Designing a minibinder against an Ig-like domain from Blautia

A methionine on a small helical turn, just past a pair of serines, marks the site on this target, an Ig-like domain-containing protein from Blautia. Beside it runs a strand leading to an asparagine and an oily patch of isoleucine and phenylalanine.

The target sequence is: MYRCIVTDINGDVLTSESCLISYPVSFAITAQPESKIEAEDGDTITLKVEASGSGLTYQWQYSVDGGKNWNNMSSAMGKKNSFSTIMNSIFNGRLYCCIVTDASGETLISETCKIGYSVNAENALAS

The starting binder, 63 residues long, is: SKAERKEILRQQIIDLRSDYKSKMANIYAKAGGKKTKKALKKAKKAAQQFMPDLAILRAQLNA

The predicted pose of the binder on its target:
Amino acid sequence: MYRCIVTDINGDVLTSESCLISYPVSFAITAQPESKIEAEDGDTITLKVEASGSGLTYQWQYSVDGGKNWNNMSSAMGKKNSFSTIMNSIFNGRLYCCIVTDASGETLISETCKIGYSVNAENALAS
Amino acid sequence: SKAERKEILRQQIIDLRSDYKSKMANIYAKAGGKKTKKALKKAKKAAQQFMPDLAILRAQLNA
């Protein structure tokens, strides 16, 4: 944030906190969600996005078909920059992304997070 | 906490019901608003997937 000092022809000084010369906040996703979260039944998992900009709103979407179709989360938690869910078979293999919208109505879409069960270590030797 | 966990589960149920409702609406929209045999078959399949998922969430909510 910058403060601008403006002097008129009479020598009067004007200072604005918000409208003259402030450093514009770039609309950007500044932290992407994790690309993969592994968890077990009953674990609490958290998805998070961070963004910069003015008047930001968030809409998490999920896909159950590998990204072919996406559905909005309709709950209040799906409209925050971060939400938590309790792991169970419903969420195994889901993809998540977040649509971020700024005050002007422009949108950015986050990278995708995949949720799944942890792989059993004894089965990890498959080539 | 238990209270936070239950609130998360309630919101998961909200999302599950909303997804089911949207799937049903889309099935009938693609059928031109008619209850064709093909649309009813897709609706039955969607319900068959929804009911076990709802049972999972309700079981976790009551645990």
């Amino acid at each position: 944030m910058y403060r601008c000092i403006v002097t008129d022809i009479n020598g009067d000084v004007l200072t604005s906190e918000s409208c003259l010369i402030s450093y514009p906040v770039s609309f950007a996703i500044t932290a992407q969600p994790e690309s993969k979260i592994e968890a077990e039944d009953g674990d609490t998992i958290t998805l998070k996005v961070e963004a910069s900009g003015s008047g930001l709103t968030y809409q998490w979407q999920y896909s159950v078909d590998g990204g072919k179709n996406w559905n909005n989360m309709s709950s209040a938690m799906g409209k925050k920059n971060s939400f938590s869910t309790i792991m169970n078979s419903i969420f195994n293999g889901r993809l998540y992304c977040c649509i971020v919208t700024d005050a002007s109505g422009e949108t950015l879409i986050s990278e995708t997070c995949k949720i799944g069960y942890s792989v059993n270590a004894e089965n990890a030797l498959a080539s | 906490s238990k209270a936070e966990r239950k609130e998360i589960l309630r919101q998961q149920i909200i999302d599950l019901r909303s997804d089911y409702k949207s799937k049903m609406a889309n099935i009938y929209a693609k059928a031109g608003g008619k209850k064709t045999k093909k649309a009813l078959k897709k609706a039955k399949k969607a319900a068959q997937q929804f009911m076990p998922d709802l049972a999972i969430l309700r079981a976790q909510l009551n645990a």

The binder's first helix lies across the target's M73 to M77 stretch and its S84 to I86 strand, while the second meets the target's N88 and I90. All structures and binding changes here come from computer prediction, and none is measured in a lab. Each trial changes the running best, initially the starting binder.

The binder's L9 rests against the target's I86, and its S22 has no lasting contact. Might L9F with S22V be expected to bind more poorly? No, it should bind better, and it becomes the running best. F9 still meets I86, and V22 stays clear of the target. A larger oily side chain may cover I86 better, but the two changes cannot be separated.

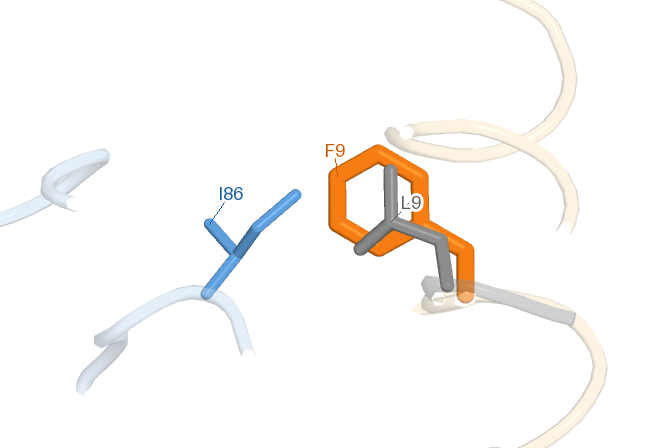
L9F beside the target's I86, with the old side chain gray, the new one orange and target residues blue. Only one of the repeated predictions is pictured each time, with dashes for its possible hydrogen bonds; only those that persist from model to model count as bonds in the text.

The binder's Q11 lies against the target's S75 and M77 and hydrogen-bonds to the backbone of A76 and M77. What does Q11N do, together with F9L, which undoes the change beside I86? Predicted binding stays about the same, and the running best stands. L9 still touches I86, while the shorter N11 keeps the packing without the backbone bonds. Those bonds seem dispensable, at least in this pairing.

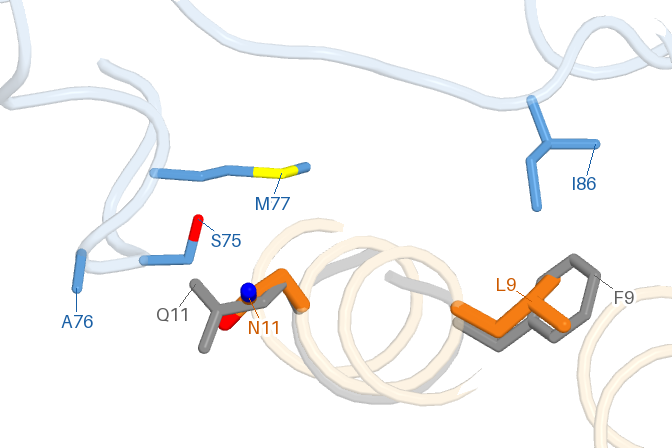
Q11N and F9L with the target's S75, A76, M77 and I86.

Near Q11, the binder's I14 also leans on the target's S75. If Q11V and I14N were made, would the binder lose grip? Yes, its predicted grip loosens greatly, and the pair is dropped. No reliable pose emerges, so the new contacts are unknown. Disturbing both neighbours of S75 at once may be too much.

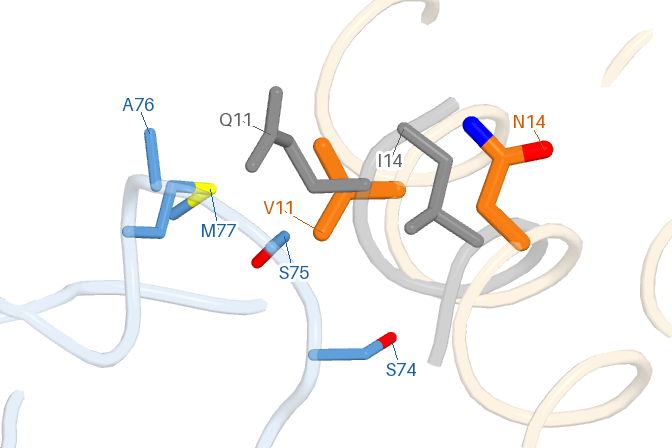
Q11V and I14N with the target's S74 to M77.

The binder's S18 hydrogen-bonds to the target's S74, while P52 has no regular partner. Do S18G and P52K make the association less stable? No, it is predicted to become more stable, and both changes are kept. G18 only grazes S74, and K52 makes no lasting contact. The contacts do not explain the gain, though removing a proline may steady the second helix.

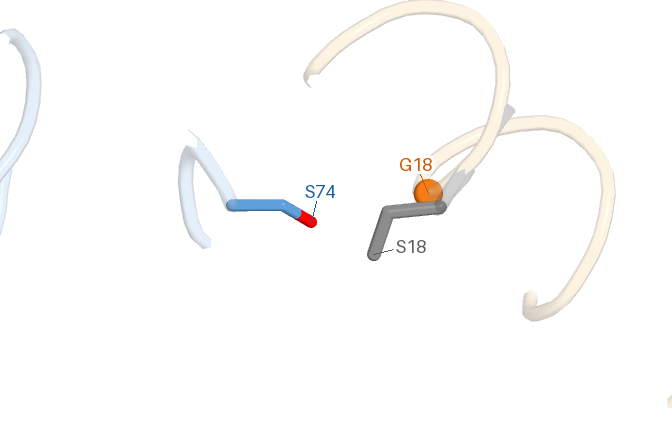
S18G beside the target's S74.

The binder's D15 sits against the target's M73 and S75, bonding to the S75 side chain and the backbone of S74 and S75. Should D15V, with Q11L beside the target's M77, bind more poorly? Yes, far poorer binding is expected, and neither is kept. L11 touches only M77, V15 meets Y62 instead, and the binder's I14 leaves the serines. Oily side chains cannot supply the hydrogen bonds this loop accepts or donates, a likely cause.

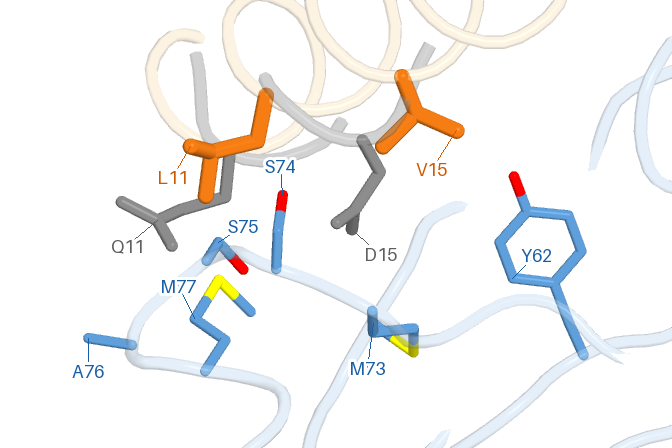
D15V and Q11L with the target's Y62 and M73 to M77.

The binder's Q12 bonds to the target's T85 and I86 backbone and touches F91, while D19 bonds to the target's Y62. How do Q12Y and D19T change binding? They erode predicted binding severely and are discarded. The complex cannot be placed with confidence. Tyrosine may be too bulky for the space by the strand, although D19T could share the blame.

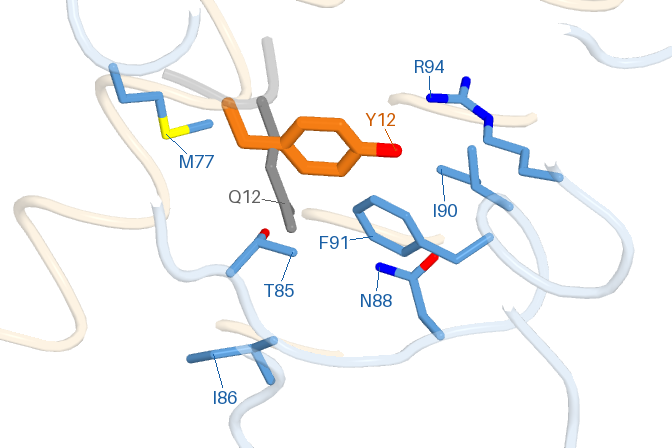
Q12Y with the target's M77, T85, I86, N88, I90, F91 and R94.

On the second helix, the binder's L57 rests on the target's I90. Would L57H lose grip? No, the modelled grip tightens, giving a new running best. H57 keeps I90, reaches F91 and hydrogen-bonds to N88, while the binder's Q60 gains contact with the target's I86 and M87 backbone. A flat ring with polar nitrogens seems to suit a spot where oily and polar groups adjoin.

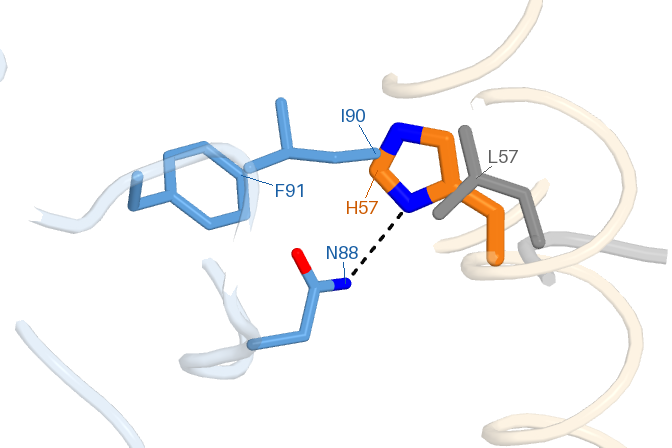
L57H with the target's N88, I90 and F91.

The binder's Q60 now packs against the target's I86 and N88 and bonds to N88 and the M87 backbone. Does Q60M destabilize the association? Yes, predicted stability falls sharply, so glutamine stays. M60 touches the target's D41 and N88 without those bonds, and the binder's H57 loses F91. Methionine is similar in size, which points to the amide as the part that matters.

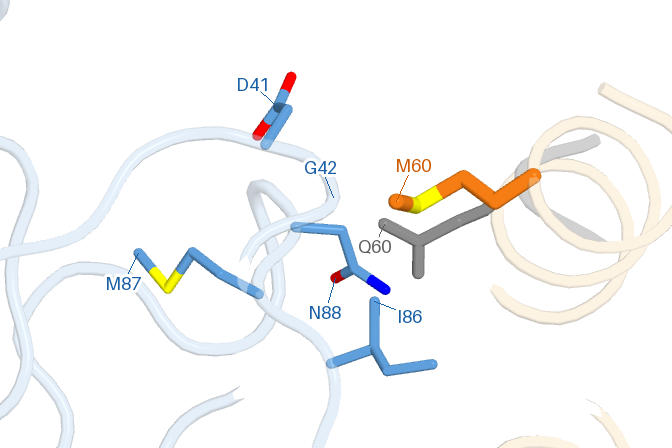
Q60M with the target's D41, G42, I86, M87 and N88.

The binder's Q11 and Q12 bond to the target's A76 and M77 backbone and to its T85 and I86, respectively. Might Q11D with Q12L bind more poorly? Yes, it should bind much more poorly, and it is set aside. D11 retains the M77 bond, but L12 merely packs against M77 and F91. Losing the strand bonds is a plausible cause, as is the new charge at 11.

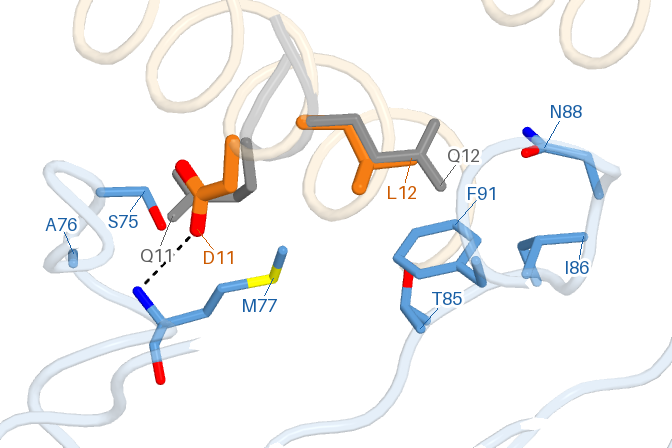
Q11D and Q12L with the target's S75 to M77, T85, I86, N88 and F91.

By now the binder's D19 only brushes the target's Y62 and N71, and A47 has no settled contact. What do D19S and A47T do? They boost predicted binding and join the running best. S19 hydrogen-bonds to Y62, while T47 stays off the target. A small hydroxyl may fit beside the tyrosine better than a carboxylate, though A47T could also contribute.

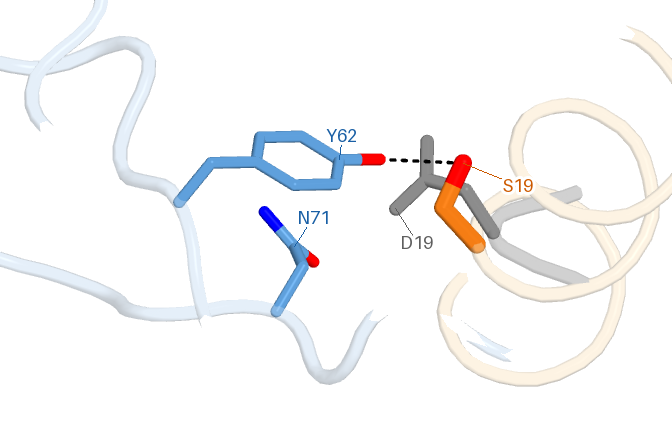
D19S with the target's Y62 and N71.

The binder's I14 covers the target's S74 and S75, and D15 bonds to both. Would I14A with D15Y loosen the grip? Yes, the predicted grip is far weaker, and the running best stands. The variant has no trustworthy pose. Presumably a large ring cannot replace aspartate's close polar fit, and alanine leaves the serines less covered.

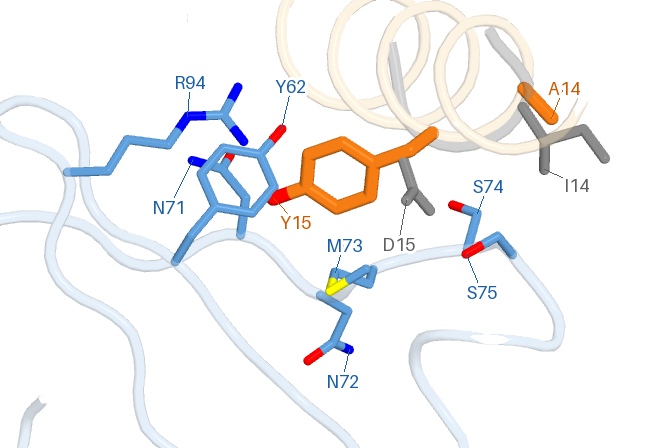
D15Y and I14A, laid onto the earlier design's pose, with the target's Y62, N71 to S75 and R94.

The binder's I8 lies on the target's T85 and I86, and Q11 still bonds to the target's A76 and M77. Do I8V and Q11W make the association less stable? Yes, it is computed to be less stable, and both are dropped. V8 keeps the same partners, and W11 packs on S75 and M77 without backbone bonds. Asparagine lost those bonds too without a net cost, so tryptophan's bulk or valine's smaller surface may matter more.

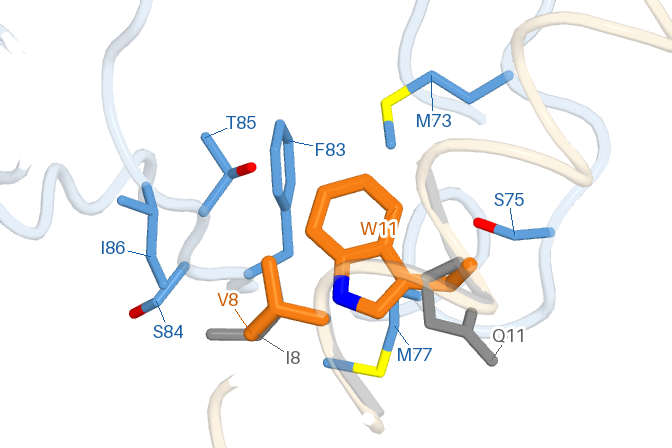
Q11W and I8V with the target's M73, S75, M77 and F83 to I86.

D15E lengthens the binder acid that holds the target's M73 to S75 loop. Is poorer binding expected? Yes, it should bind worse, so aspartate stays. E15 keeps the loop contacts and even adds a bond from its own backbone to S74, but the binder's Q11 loses S75 and its bonds to A76 and M77. The extra length probably nudges the helix out of its fit.

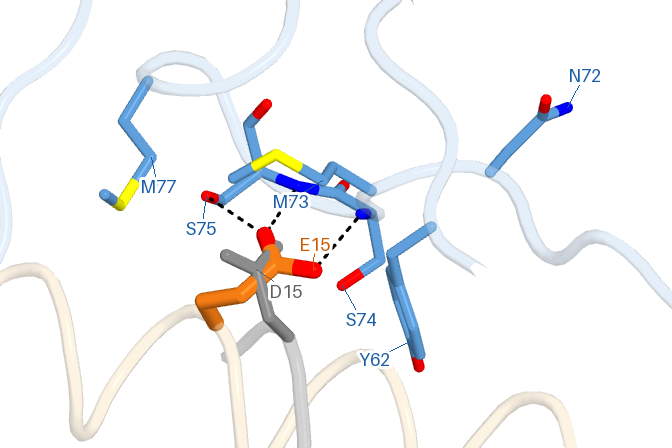
D15E with the target's Y62, N72 to S75 and M77.

The binder's I8 and Q12 both engage the target's T85 and I86, with Q12 also touching F91. How do I8L and Q12D affect binding? They weaken it in the prediction and are not kept. L8 packs on the same residues, while D12 holds only T85. Aspartate is shorter and cannot donate a hydrogen bond, which may explain the loss of I86 and F91.

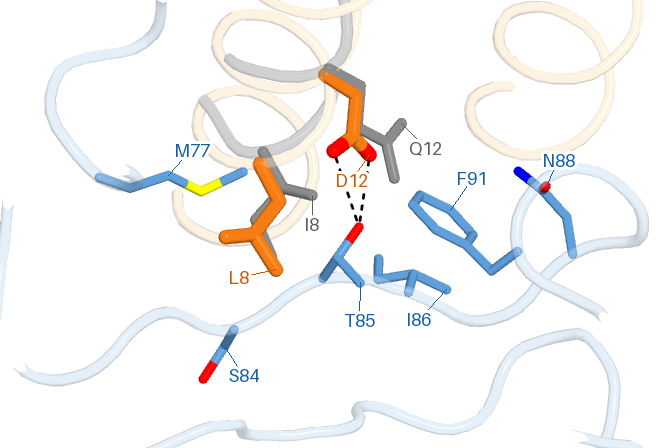
Q12D and I8L with the target's M77, S84 to I86, N88 and F91.

The binder's H57 spans the target's N88, I90 and F91, and Q11 sits against S75 to M77. Would Q11T with H57Q lose grip? Yes, the modelled grip loosens markedly, and the pair is rejected. T11 touches only M77, and Q57 keeps N88 and I90 but misses F91. Both the short, branched threonine and the missing ring could be responsible.

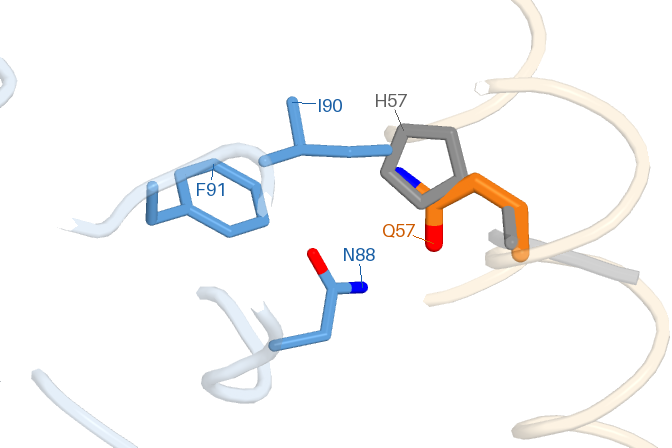
H57Q with the target's N88, I90 and F91.

The binder's Q12 and Q60 bond along the target's T85 to N88 segment. Do Q12V and Q60P destabilize the complex? Yes, it is predicted to be far less stable, and neither is carried forward. V12 just skims the target, and P60 has no lasting contact. Neither side chain can hydrogen-bond, and proline may also distort the helix.

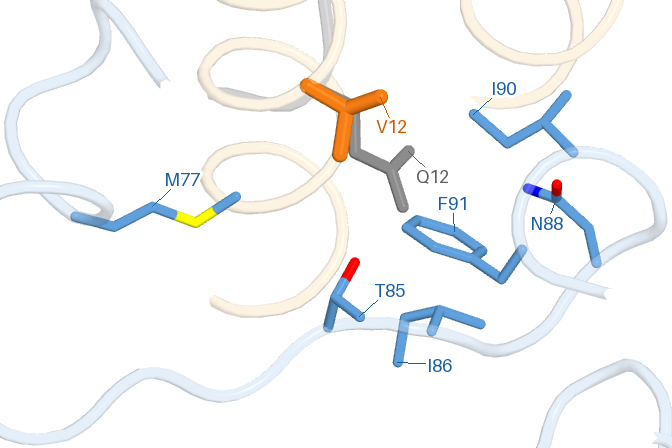
Q12V with the target's M77, T85, I86, N88, I90 and F91.

Might Q11V with H57L, replacing the binder's partners for the target's S75 to M77 turn and N88, I90 and F91 patch, bind more poorly? Yes, much poorer binding is expected, so the running best stands. V11 touches only M77 and L57 only I90. The binder's D15 gains a salt bridge to the target's R94 but loses part of its hold on the loop. Leucine has already fared worse than histidine at 57, and valine probably adds to the cost.

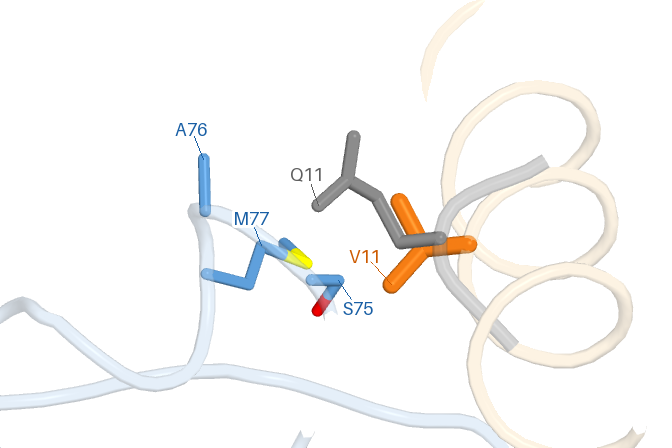
Q11V with the target's S75, A76 and M77.

The binder's S19 bonds to the target's Y62, and Q60 to its M87 and N88. What do S19E and Q60H do? They cut predicted binding steeply and are discarded. E19 forms a salt bridge with the target's R94, and H60 bonds to its D41, but the binder's H57 loses N88, I90 and F91. The new polar pairs apparently cannot repay the loss around N88.

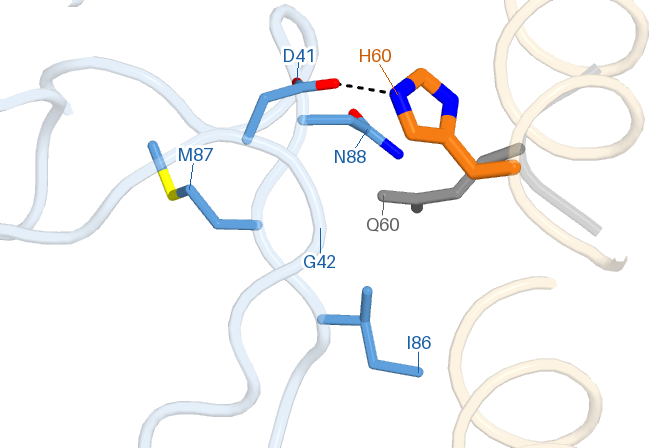
Q60H with the target's D41, G42, I86, M87 and N88.

Would I8T, replacing the binder's oily contact with the target's T85 and I86, loosen the grip? Yes, the predicted grip weakens, and isoleucine stays. The pose shifts, T8 only grazes the target's M77, and the binder's Q11 and Q12 lose their bonds to M77 and T85. A nonpolar side chain here seems to keep the helix seated.

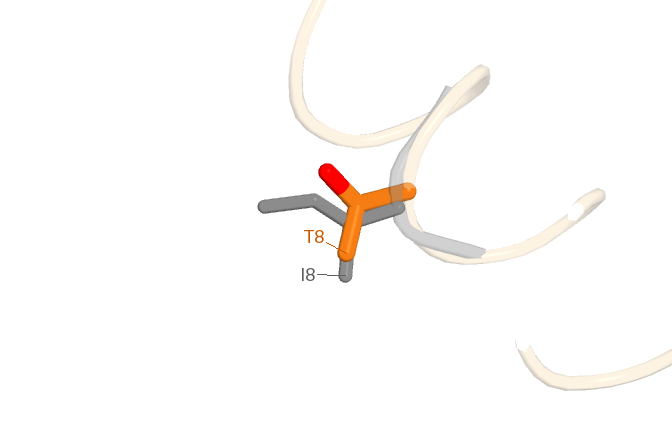
I8T, with the old binder laid onto the new pose and no target residue near enough to draw.

The overall best carries L9F, S18G, D19S, S22V, A47T, P52K and L57H. It has a confidently modelled interface and is predicted to bind far better than the start.

Its sequence is: SKAERKEIFRQQIIDLRGSYKVKMANIYAKAGGKKTKKALKKAKKATQQFMKDLAIHRAQLNA

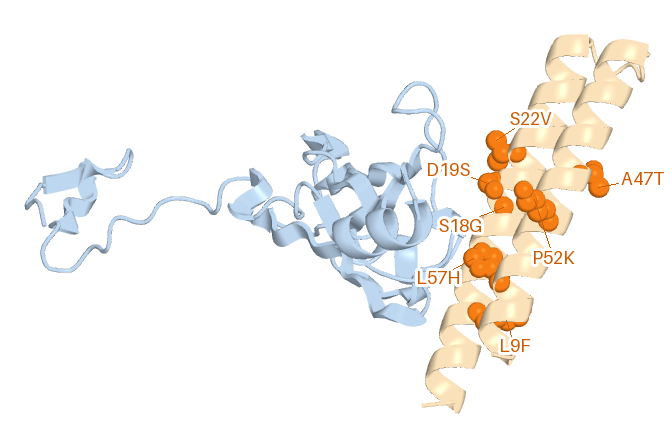
The whole final complex, with the target pale blue, the binder pale orange and side chains that differ from the start as orange spheres.

The predictions favor a binder that meets this target's exposed backbone with polar side chains of matching length. Binder position 15 wants aspartate for the target's S74 and S75, and position 60 glutamine for M87 and N88. Glutamine also suits 12, against T85 and I86, and 11, against A76 and M77, where asparagine may serve, though neither position is tested alone. Position 57 prefers histidine across N88, I90 and F91, and 8 a nonpolar residue such as isoleucine. Isoleucine at 14 and serine at 19 fit the best design, on weaker evidence. The predictions argue against oily or bulky replacements at 11, 12, 15 and 60, a longer acid at 15, threonine at 8, and trading the bonds around N88 for new contacts with the target's D41 or R94.